# Mutating a minibinder against a DUF4440 protein

The target was a DUF4440 domain-containing protein from Lewinellaceae, possibly a single domain of it. The binder was an 83-residue helical miniprotein.

Target sequence: MLKKILLPAILLAATCACKNTTQPTSGPDPQPTTTPAQDQAAAQQLIQDIFDNVWSGTDTSYVSRYQTEDFVLLEHGEIWTNDTIRNYQLRKLANARPDQDRRLNSFDFFRAEQNGDEIWMAYHNRGHWVNTEGDTTFSMGWLESAVAKRYEEGWKLRMMHSTRLPR

Starting binder: EPGYLKRIEKAKSFDEALDEMEKVIRELQEEGLETGLPSLAIAEMYDAYRYAKSATKLTEEEAQKVKDLFEKLLEEFEKEISQ

Here is the predicted structure of the unmutated complex.
């Protein structure tokens, strides 16, 4: 503060601050565009959110929140639709116990490619099931690929292909 | 039928039944990769197995219900693949 503020230079600083600065795409948007890195992070977070809320949960409203209406999962020679997944969640809810384990997934994304509003990803997916005592009682791994697309309401997953790892 | 239901039915204890359930699931998954067996039914069988495996305590009645559920899912699965 001290010196510069004391001088009316602040008026000049204000104008310089705007500098139109920078303008790499300082376009008018509040952010109609994001950087590729931000988009990739959002798509990776989408994958995490899907496993946390769809596969690890029983609230069927998350399916349409994160997955497009025409979403398909290619799983072990089957096509799983959003209806398939919601029905699976409802059966889990019907059989849930107070001491039900919980599923925790982690990911290692080793490929991503963005083309406009779509991002193709490939990743390792590792699941751990933890009981109420904090012990991991089961684990499983997959190799997966997925396509996410940006919509006005956020990124949604259009498809996933999943193959189970031997261990 | 490879006798999967019989293996589970013959188990002498619930712990033994759980071991057989896990083995059956693994065998079906390996077979399914080559034959296109329904993975949703296998996922549901895994859920029943994990439910029982992760529980800190099961009464004998609860254990029997889990075993019955797994056998029912396996029967439904076998019926589906024979169509």
């Amino acid at each position: 503060m001290l010196k510069k503020i004391l001088l009316p230079a602040i008026l000049l600083a204000a104008t310089c601050a705007c500098k139109n600065t920078t303008q790499p795409t300082s376009g008018p948007d509040p952010q109609p565009t994001t950087t590729p890195a931000q988009d990739q992070a959002a798509a990776q977070q989408l994958i995490q959110d899907i496993f946390d809320n769809v596969w690890s949960g029983t609230d069927t409203s998350y399916v349409s929140r994160y997955q497009t209406e025409d979403f398909v999962l290619l799983e072990h020679g089957e096509i799983w639709t959003n209806d398939t997944i919601r029905n699976y969640q409802l059966r889990k809810l019907a059989n849930a116990r107070p001491d039900q384990d919980r599923r925790l997934n982690s990911f290692d994304f080793f490929r991503a490619e963005q083309n406009g509003d779509e991002i193709w990803m490939a990743y390792h997916n590792r699941g751990h099931w933890v009981n109420t005592e904090g012990d991991t009682t089961f684990s499983m791994g997959w190799l997966e690929s997925a396509v996410a697309k940006r919509y006005e309401e956020g990124w949604k997953l259009r498809m996933m292909h999943s193959t189970r790892l031997p261990r | 039928e490879p006798g999967y239901l019989k293996r589970i039915e013959k188990a002498k204890s619930f712990d033994e039944a759980l071991d057989e359930m896990e083995k059956v699931i693994r065998e079906l998954q390996e077979e399914g990769l080559e034959t296109g067996l329904p993975s949703l039914a296998i996922a549901e069988m895994y859920d029943a197995y994990r439910y029982a495996k992760s529980a800190t305590k099961l009464t004998e009645e609860e254990a029997q219900k889990v075993k019955d559920l797994f056998e029912k899912l396996l029967e439904e699965f076998e019926k589906e693949i024979s169509q």

The target site combined helical residues (Tyr88, Arg91, Asn95), strand residues (Glu78, Trp80, Trp129, Phe138, Arg164) and loop residues (His76, Arg97, Asp101). All structures and effects on binding here are a prediction model's presumably reasonable estimates, and none was measured.

Each step mutated the binder that was best so far, called the working design. The starting binder had no reliable placement on the target.

## 1. Positions 33 and 44

Leucine 33, in helix 2, was changed to threonine, and glutamate 44, in helix 3, to lysine. Neither had defined contacts. The variant was predicted to lose affinity for the target. It too lacked a reliable placement, so no contact explained the loss.

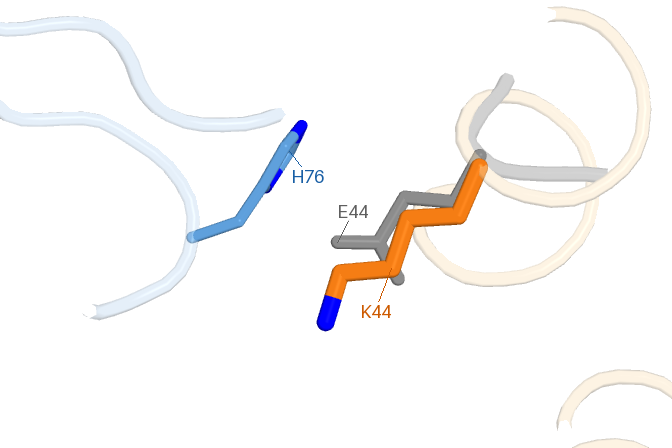
Glutamate 44 to lysine near target His76, with the old binder overlaid on the new pose (old side chain gray, new orange, target blue). Dashes in these pictures mark polar contacts in a single prediction; the discussion ignores those that don't recur across predictions.

## 2. Position 38

Proline 38, at the start of helix 3 and without known partners, was changed to threonine. The predicted consequence for complex formation was a loss. The binding mode remained undefined. Proline often suits a helix's first turn, and threonine may have started this one less well.

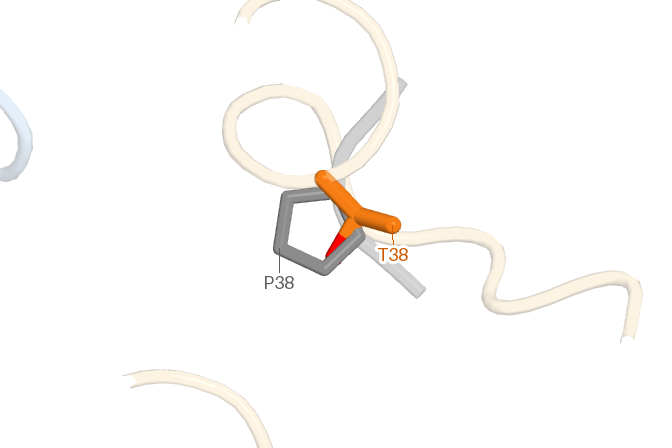
Proline 38 to threonine, with the old binder overlaid on the new pose and no target residue close enough to draw.

## 3. Positions 50 and 54

Two helix 3 residues with no established contacts were mutated, arginine 50 to isoleucine and serine 54 to histidine. Against the working design, the variant lost on predicted affinity. No dependable interface emerged to show why.

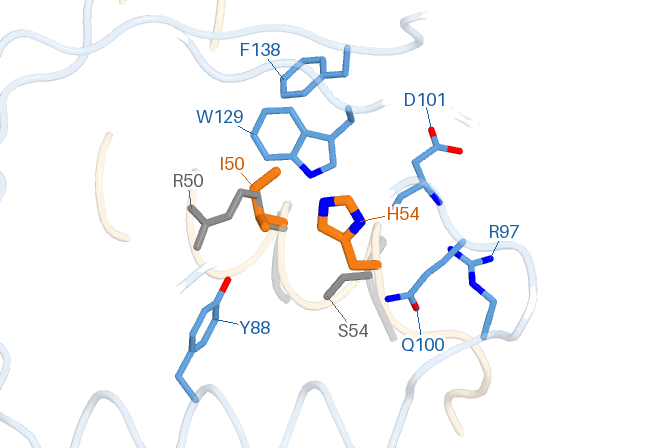
Arginine 50 to isoleucine and serine 54 to histidine near target Arg97, Asp101 and Trp129, with the old binder overlaid on the new pose.

## 4. Positions 33 and 46

Leucine 33 was changed to methionine, and tyrosine 46, in helix 3, to phenylalanine, again with no contacts to go by. The variant was predicted to gain greatly in affinity and became the working design.

A defined complex appeared, with Met33 against target Pro166 and Phe46 against target Trp129, Phe138 and Met140. Removing the tyrosine hydroxyl plausibly let the ring settle into this nonpolar patch, although neither mutation was tested alone.

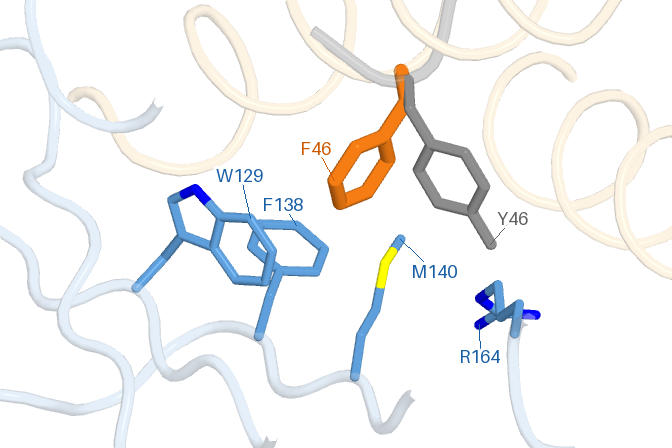
Tyrosine 46 to phenylalanine beside target Trp129, Phe138 and Met140.

## 5. Positions 40 and 44

Leucine 40 was changed to phenylalanine and glutamate 44 to aspartate. Leu40, in helix 3, had packed against target Trp80 and Tyr88, its backbone hydrogen-bonding to target Glu78. Glu44 had touched target Tyr88 and formed a salt bridge with target Arg91. The modelled effect on complex formation was a loss.

The backbone bond and salt bridge survived, but both positions left Tyr88, and Phe40 lay against target Glu78, Trp80 and Thr84. Poorer coverage of Tyr88 may have contributed, as may binder Arg26 approaching the like-charged target Arg164.

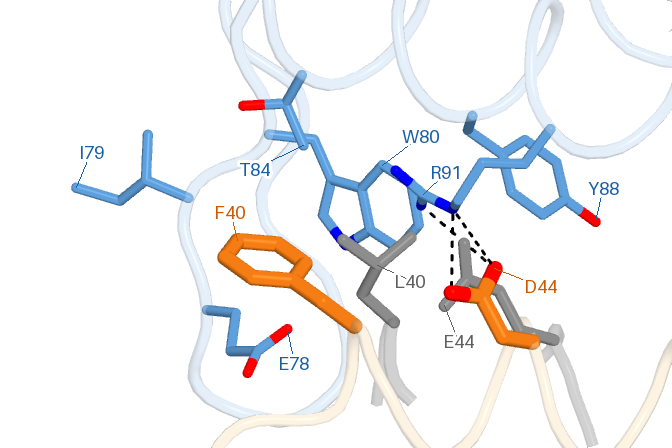
Leucine 40 to phenylalanine and glutamate 44 to aspartate near target Trp80, Tyr88 and Arg91.

## 6. Positions 26 and 46

Arginine 26, in helix 2 and without a lasting target contact, was changed to threonine. Phenylalanine 46, on the target's Trp129 patch, was changed to lysine. Against the working design, the variant lost heavily on predicted affinity. It could no longer be placed reliably, probably because a charge had entered a nonpolar patch, though Thr26 could not be excluded.

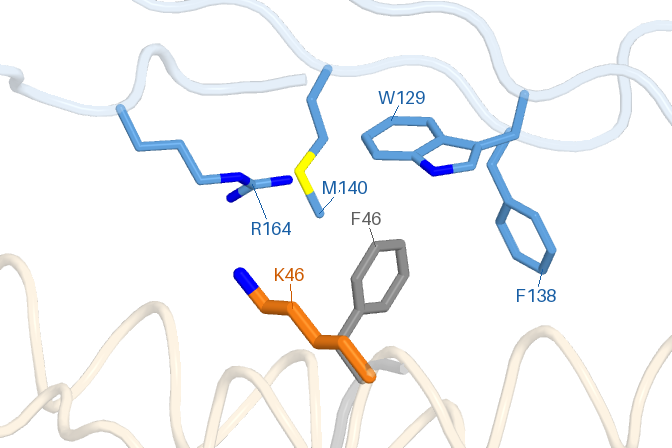
Phenylalanine 46 to lysine near target Trp129, Phe138 and Met140, overlaid on the earlier pose.

## 7. Positions 40 and 49

Leucine 40, resting on target Trp80 and Tyr88, was changed to glutamine, and tyrosine 49, resting on target Phe138, to arginine. The variant was predicted to lose much of its affinity. The defined complex disappeared. Both mutations set more polar groups against aromatic rings, and either could have been responsible.

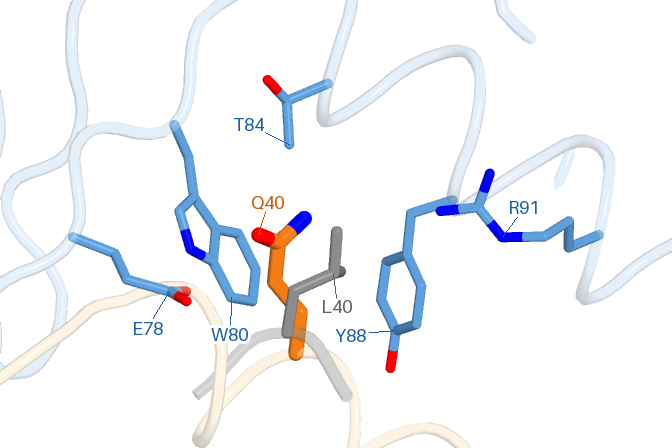
Leucine 40 to glutamine near target Trp80 and Tyr88, overlaid on the earlier pose.

## 8. Positions 37 and 47

Leucine 37, a loop residue that grazed target His76, was changed to lysine. So was aspartate 47, which had packed against and hydrogen-bonded to target Tyr88. The computed consequence for complex formation was a large loss. No binding mode was resolved. Lys47 may have both forfeited the hydrogen bond and been repelled by target Lys92, but its effect was not isolated.

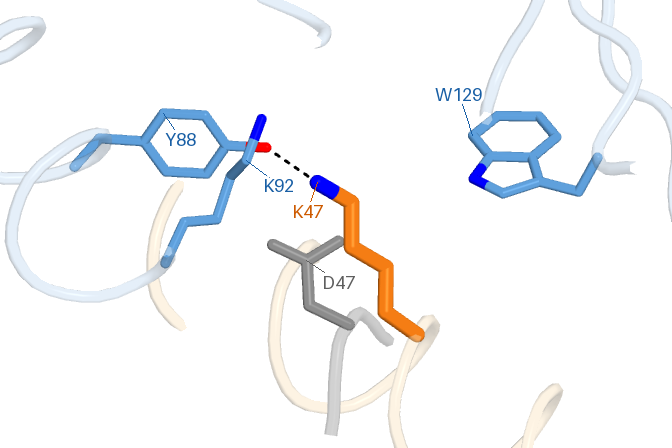
Aspartate 47 to lysine near target Tyr88, Lys92 and Trp129.

## 9. Position 50

Arginine 50 was changed to leucine. It had lain against target Trp129, Phe138 and Asp101, forming a salt bridge with the last. Against the working design, the variant won by a wide margin on predicted affinity, and replaced it.

Leu50 touched Trp129 and Asp101, and the binder shifted. Its Tyr4 and Leu5 gained backbone hydrogen bonds to target Asn95, while Met33 left target Pro166. A compact, helix-friendly side chain on Trp129 apparently mattered more than the salt bridge. Isoleucine had brought no gain in step 3, but it came with His54 and without the mutations of step 4.

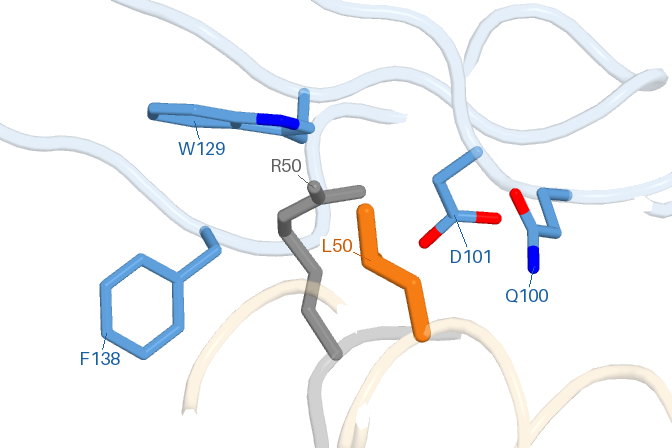
Arginine 50 to leucine near target Asp101, Trp129 and Phe138.

## 10. Positions 37 and 39

Leucine 37 was changed to phenylalanine and serine 39 to leucine. Both had touched target Glu78, and Ser39, early in helix 3, had hydrogen-bonded to it and to target Arg164. The variant was predicted to lose affinity sharply. It had no reliable placement. Leucine could not make serine's side-chain hydrogen bonds, though the larger residue at 37 may also have interfered.

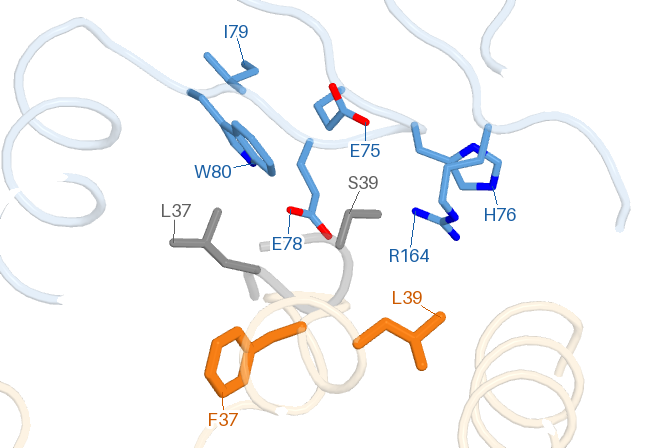
Leucine 37 to phenylalanine and serine 39 to leucine near target Glu78 and Arg164, overlaid on the earlier pose.

## 11. Positions 31 and 74

Glutamate 31, salt-bridged from helix 2 to target Arg91, was changed to tryptophan. Leucine 74, in helix 4 against target Arg167, was changed to methionine. The predicted effect on complex formation was a large loss.

Neither new residue kept a lasting contact. The binder moved, gaining backbone bonds to target His76 but losing those to target Asn95. The missing salt bridge may have allowed this drift.

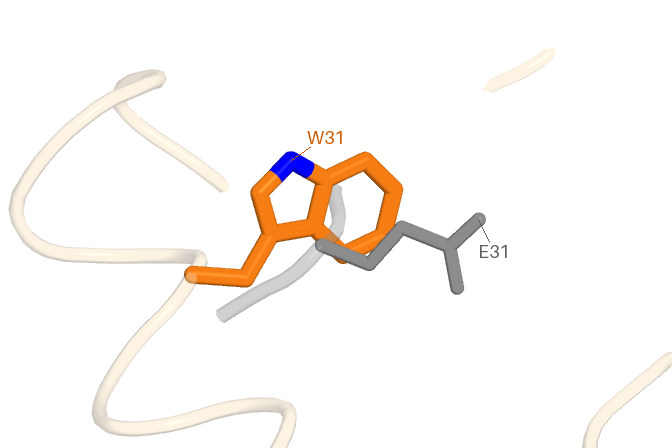
Glutamate 31 to tryptophan, with the old binder overlaid on the new pose and no target residue close enough to draw.

## 12. Positions 9 and 39

Glutamate 9, salt-bridged from helix 1 to target Arg97, was changed to aspartate, as was serine 39, the partner of target Glu78 and Arg164. Against the working design, the variant lost badly on predicted affinity. Its placement became uncertain. Asp39 probably repelled Glu78, and the shorter Asp9 may have fallen short of Arg97.

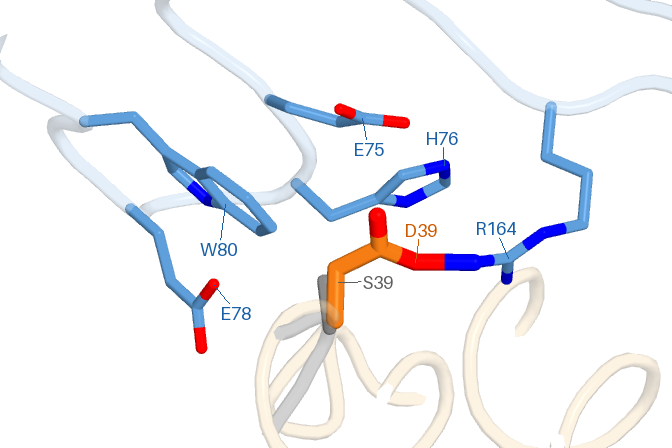
Serine 39 to aspartate near target Glu78 and Arg164.

## 13. Position 52

Alanine 52, in helix 3 with no persistent target contact, was changed to glycine. The variant was predicted to suffer a large loss of affinity, and no defined complex remained. Contacts did not explain this, but glycine's flexibility may have destabilized the helix carrying most of the interface.

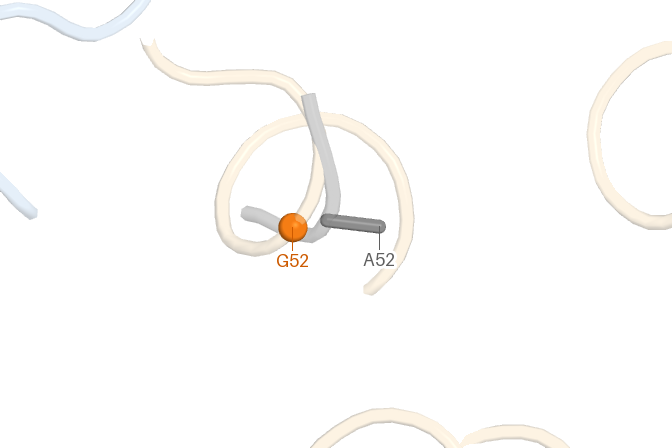
Alanine 52 to glycine, with no target residue close enough to draw.

## 14. Position 55

Alanine 55, late in helix 3 and touching target Arg97, was changed to proline. The modelled consequence for complex formation was a severe loss. The binder had no dependable placement. Proline lacks a backbone amide hydrogen and probably distorted this end of the helix.

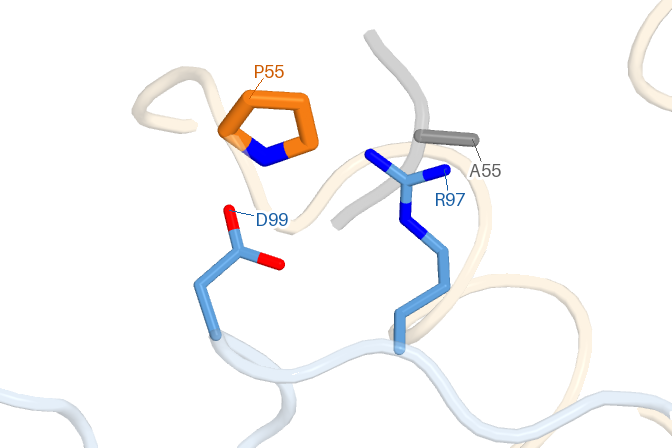
Alanine 55 to proline near target Arg97 and Asp99, overlaid on the earlier pose.

## 15. Positions 43 and 46

Alanine 43, against target Tyr88, was changed to isoleucine, and phenylalanine 46, against target Trp129 and Phe138, to proline. Against the working design, the variant lost heavily on predicted affinity.

Ile43 added target Trp80, and Pro46 traded Phe138 for target Met140. Binder Glu31 and Ser39 lost their bonds to target Arg91 and Arg164, respectively. A mid-helix proline replacing an aromatic ring was the likelier cause, though isoleucine's bulk may have contributed.

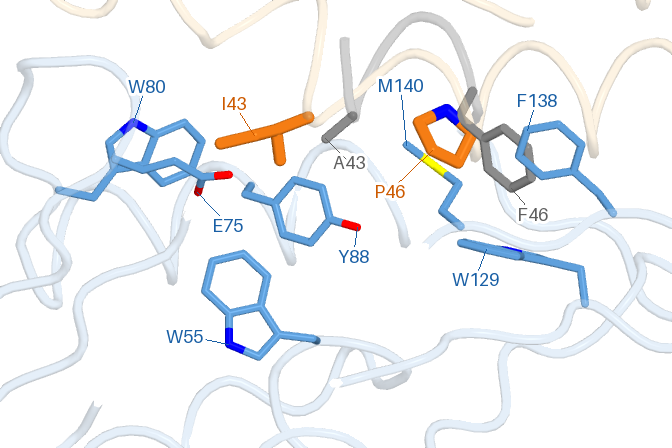
Alanine 43 to isoleucine and phenylalanine 46 to proline near target Trp80, Tyr88, Trp129 and Phe138.

## 16. Positions 44 and 53

Glutamate 44, which touched target Tyr88 and paired with target Arg91, was changed to histidine. Lysine 53, salt-bridged to target Asp101 and hydrogen-bonded to target Thr137, was changed to arginine. The variant was predicted to gain affinity and became the working design.

His44 gave up the salt bridge but packed against both Tyr88 and Arg91. Arg53 kept its own bridge and rested on Thr137. Binder Tyr4 also reached target Arg91, and binder Tyr49 regained target Phe138. Broader packing may explain the gain, which could not be assigned to either mutation.

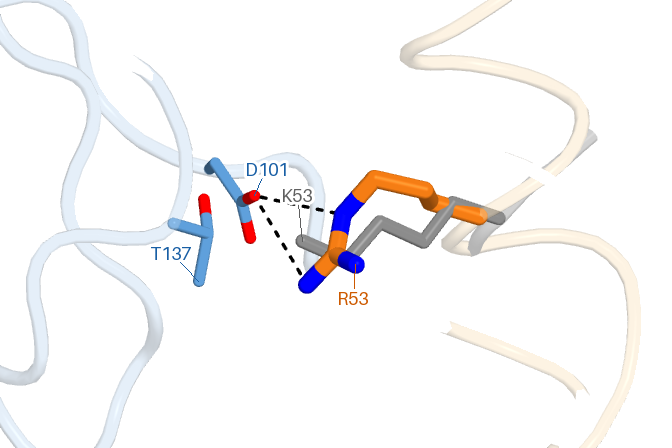
Lysine 53 to arginine beside target Asp101 and Thr137.

## 17. Positions 31 and 39

Glutamate 31, paired with target Arg91, was changed to glutamine, and serine 39, bonded to target Glu78 and Arg164, to lysine. The computed effect on complex formation was a large loss. No reliable interface remained. Gln31 lacked the charge for a salt bridge, and Lys39 was probably too long for serine's place, besides bringing positive charge near Arg164.

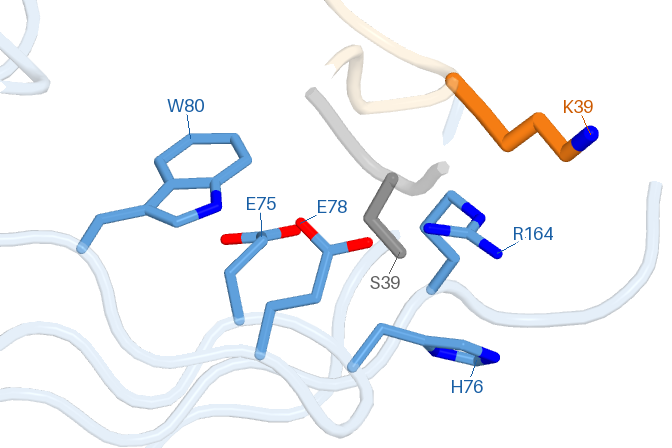
Serine 39 to lysine near target Glu78 and Arg164, overlaid on the earlier pose.

## 18. Position 37

Leucine 37, against target Glu78, was changed to phenylalanine alone. Against the working design, the variant lost by a wide margin on predicted affinity.

Phe37 still touched Glu78, but binder Ser39 lost its bond to target Arg164, and binder Lys67 left target Phe138. The ring may have displaced its neighbours, so this mutation could also explain much of the loss in step 10.

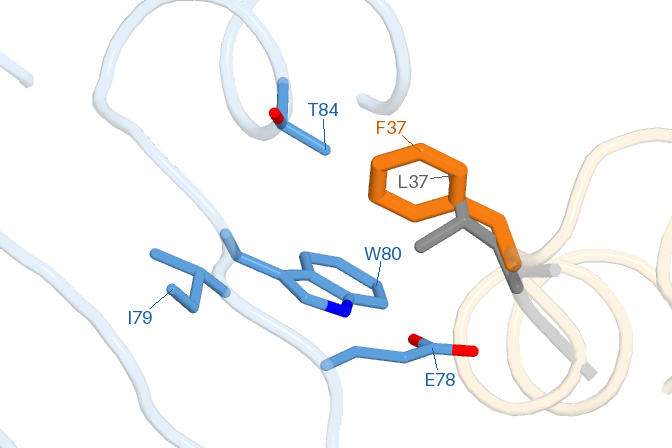
Leucine 37 to phenylalanine near target Glu78, Trp80 and Thr84.

## What the target wants from a binder

The best design came from step 16 and carried Met33, His44, Phe46, Leu50 and Arg53. Its predicted binding far surpassed the starting binder's, with a confidently modelled interface.

Final binder: EPGYLKRIEKAKSFDEALDEMEKVIRELQEEGMETGLPSLAIAHMFDAYLYARSATKLTEEEAQKVKDLFEKLLEEFEKEISQ

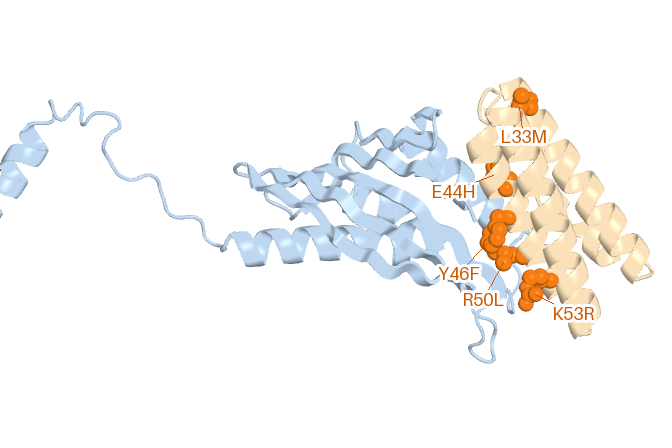
The final complex, with the target pale blue, the binder pale orange and the mutated side chains as orange spheres.

The predictions favored an intact helix 3 presenting nonpolar side chains to the target's aromatic residues: Phe46 to Trp129 and Phe138, Leu50 to Trp129, and Leu40 to Trp80 and Tyr88. Binder Ala43, His44 and Asp47 also covered target Tyr88, while binder Tyr49 and Phe70 flanked target Phe138.

Around this core, they favored a small hydrogen-bonding serine at 39 for target Glu78 and Arg164, glutamates at 9 and 31 for target Arg97 and Arg91, and a positive residue at 53 for target Asp101. Salt bridges from 44 and 50 appeared dispensable.

Single mutations argued against phenylalanine at 37, glycine at 52 and proline at 55. With less certainty, because the mutations came in pairs, the predictions also disfavored lysine or proline at 46, glutamine or phenylalanine at 40, larger or charged residues at 39, and removing the negative charge at 31 or 47.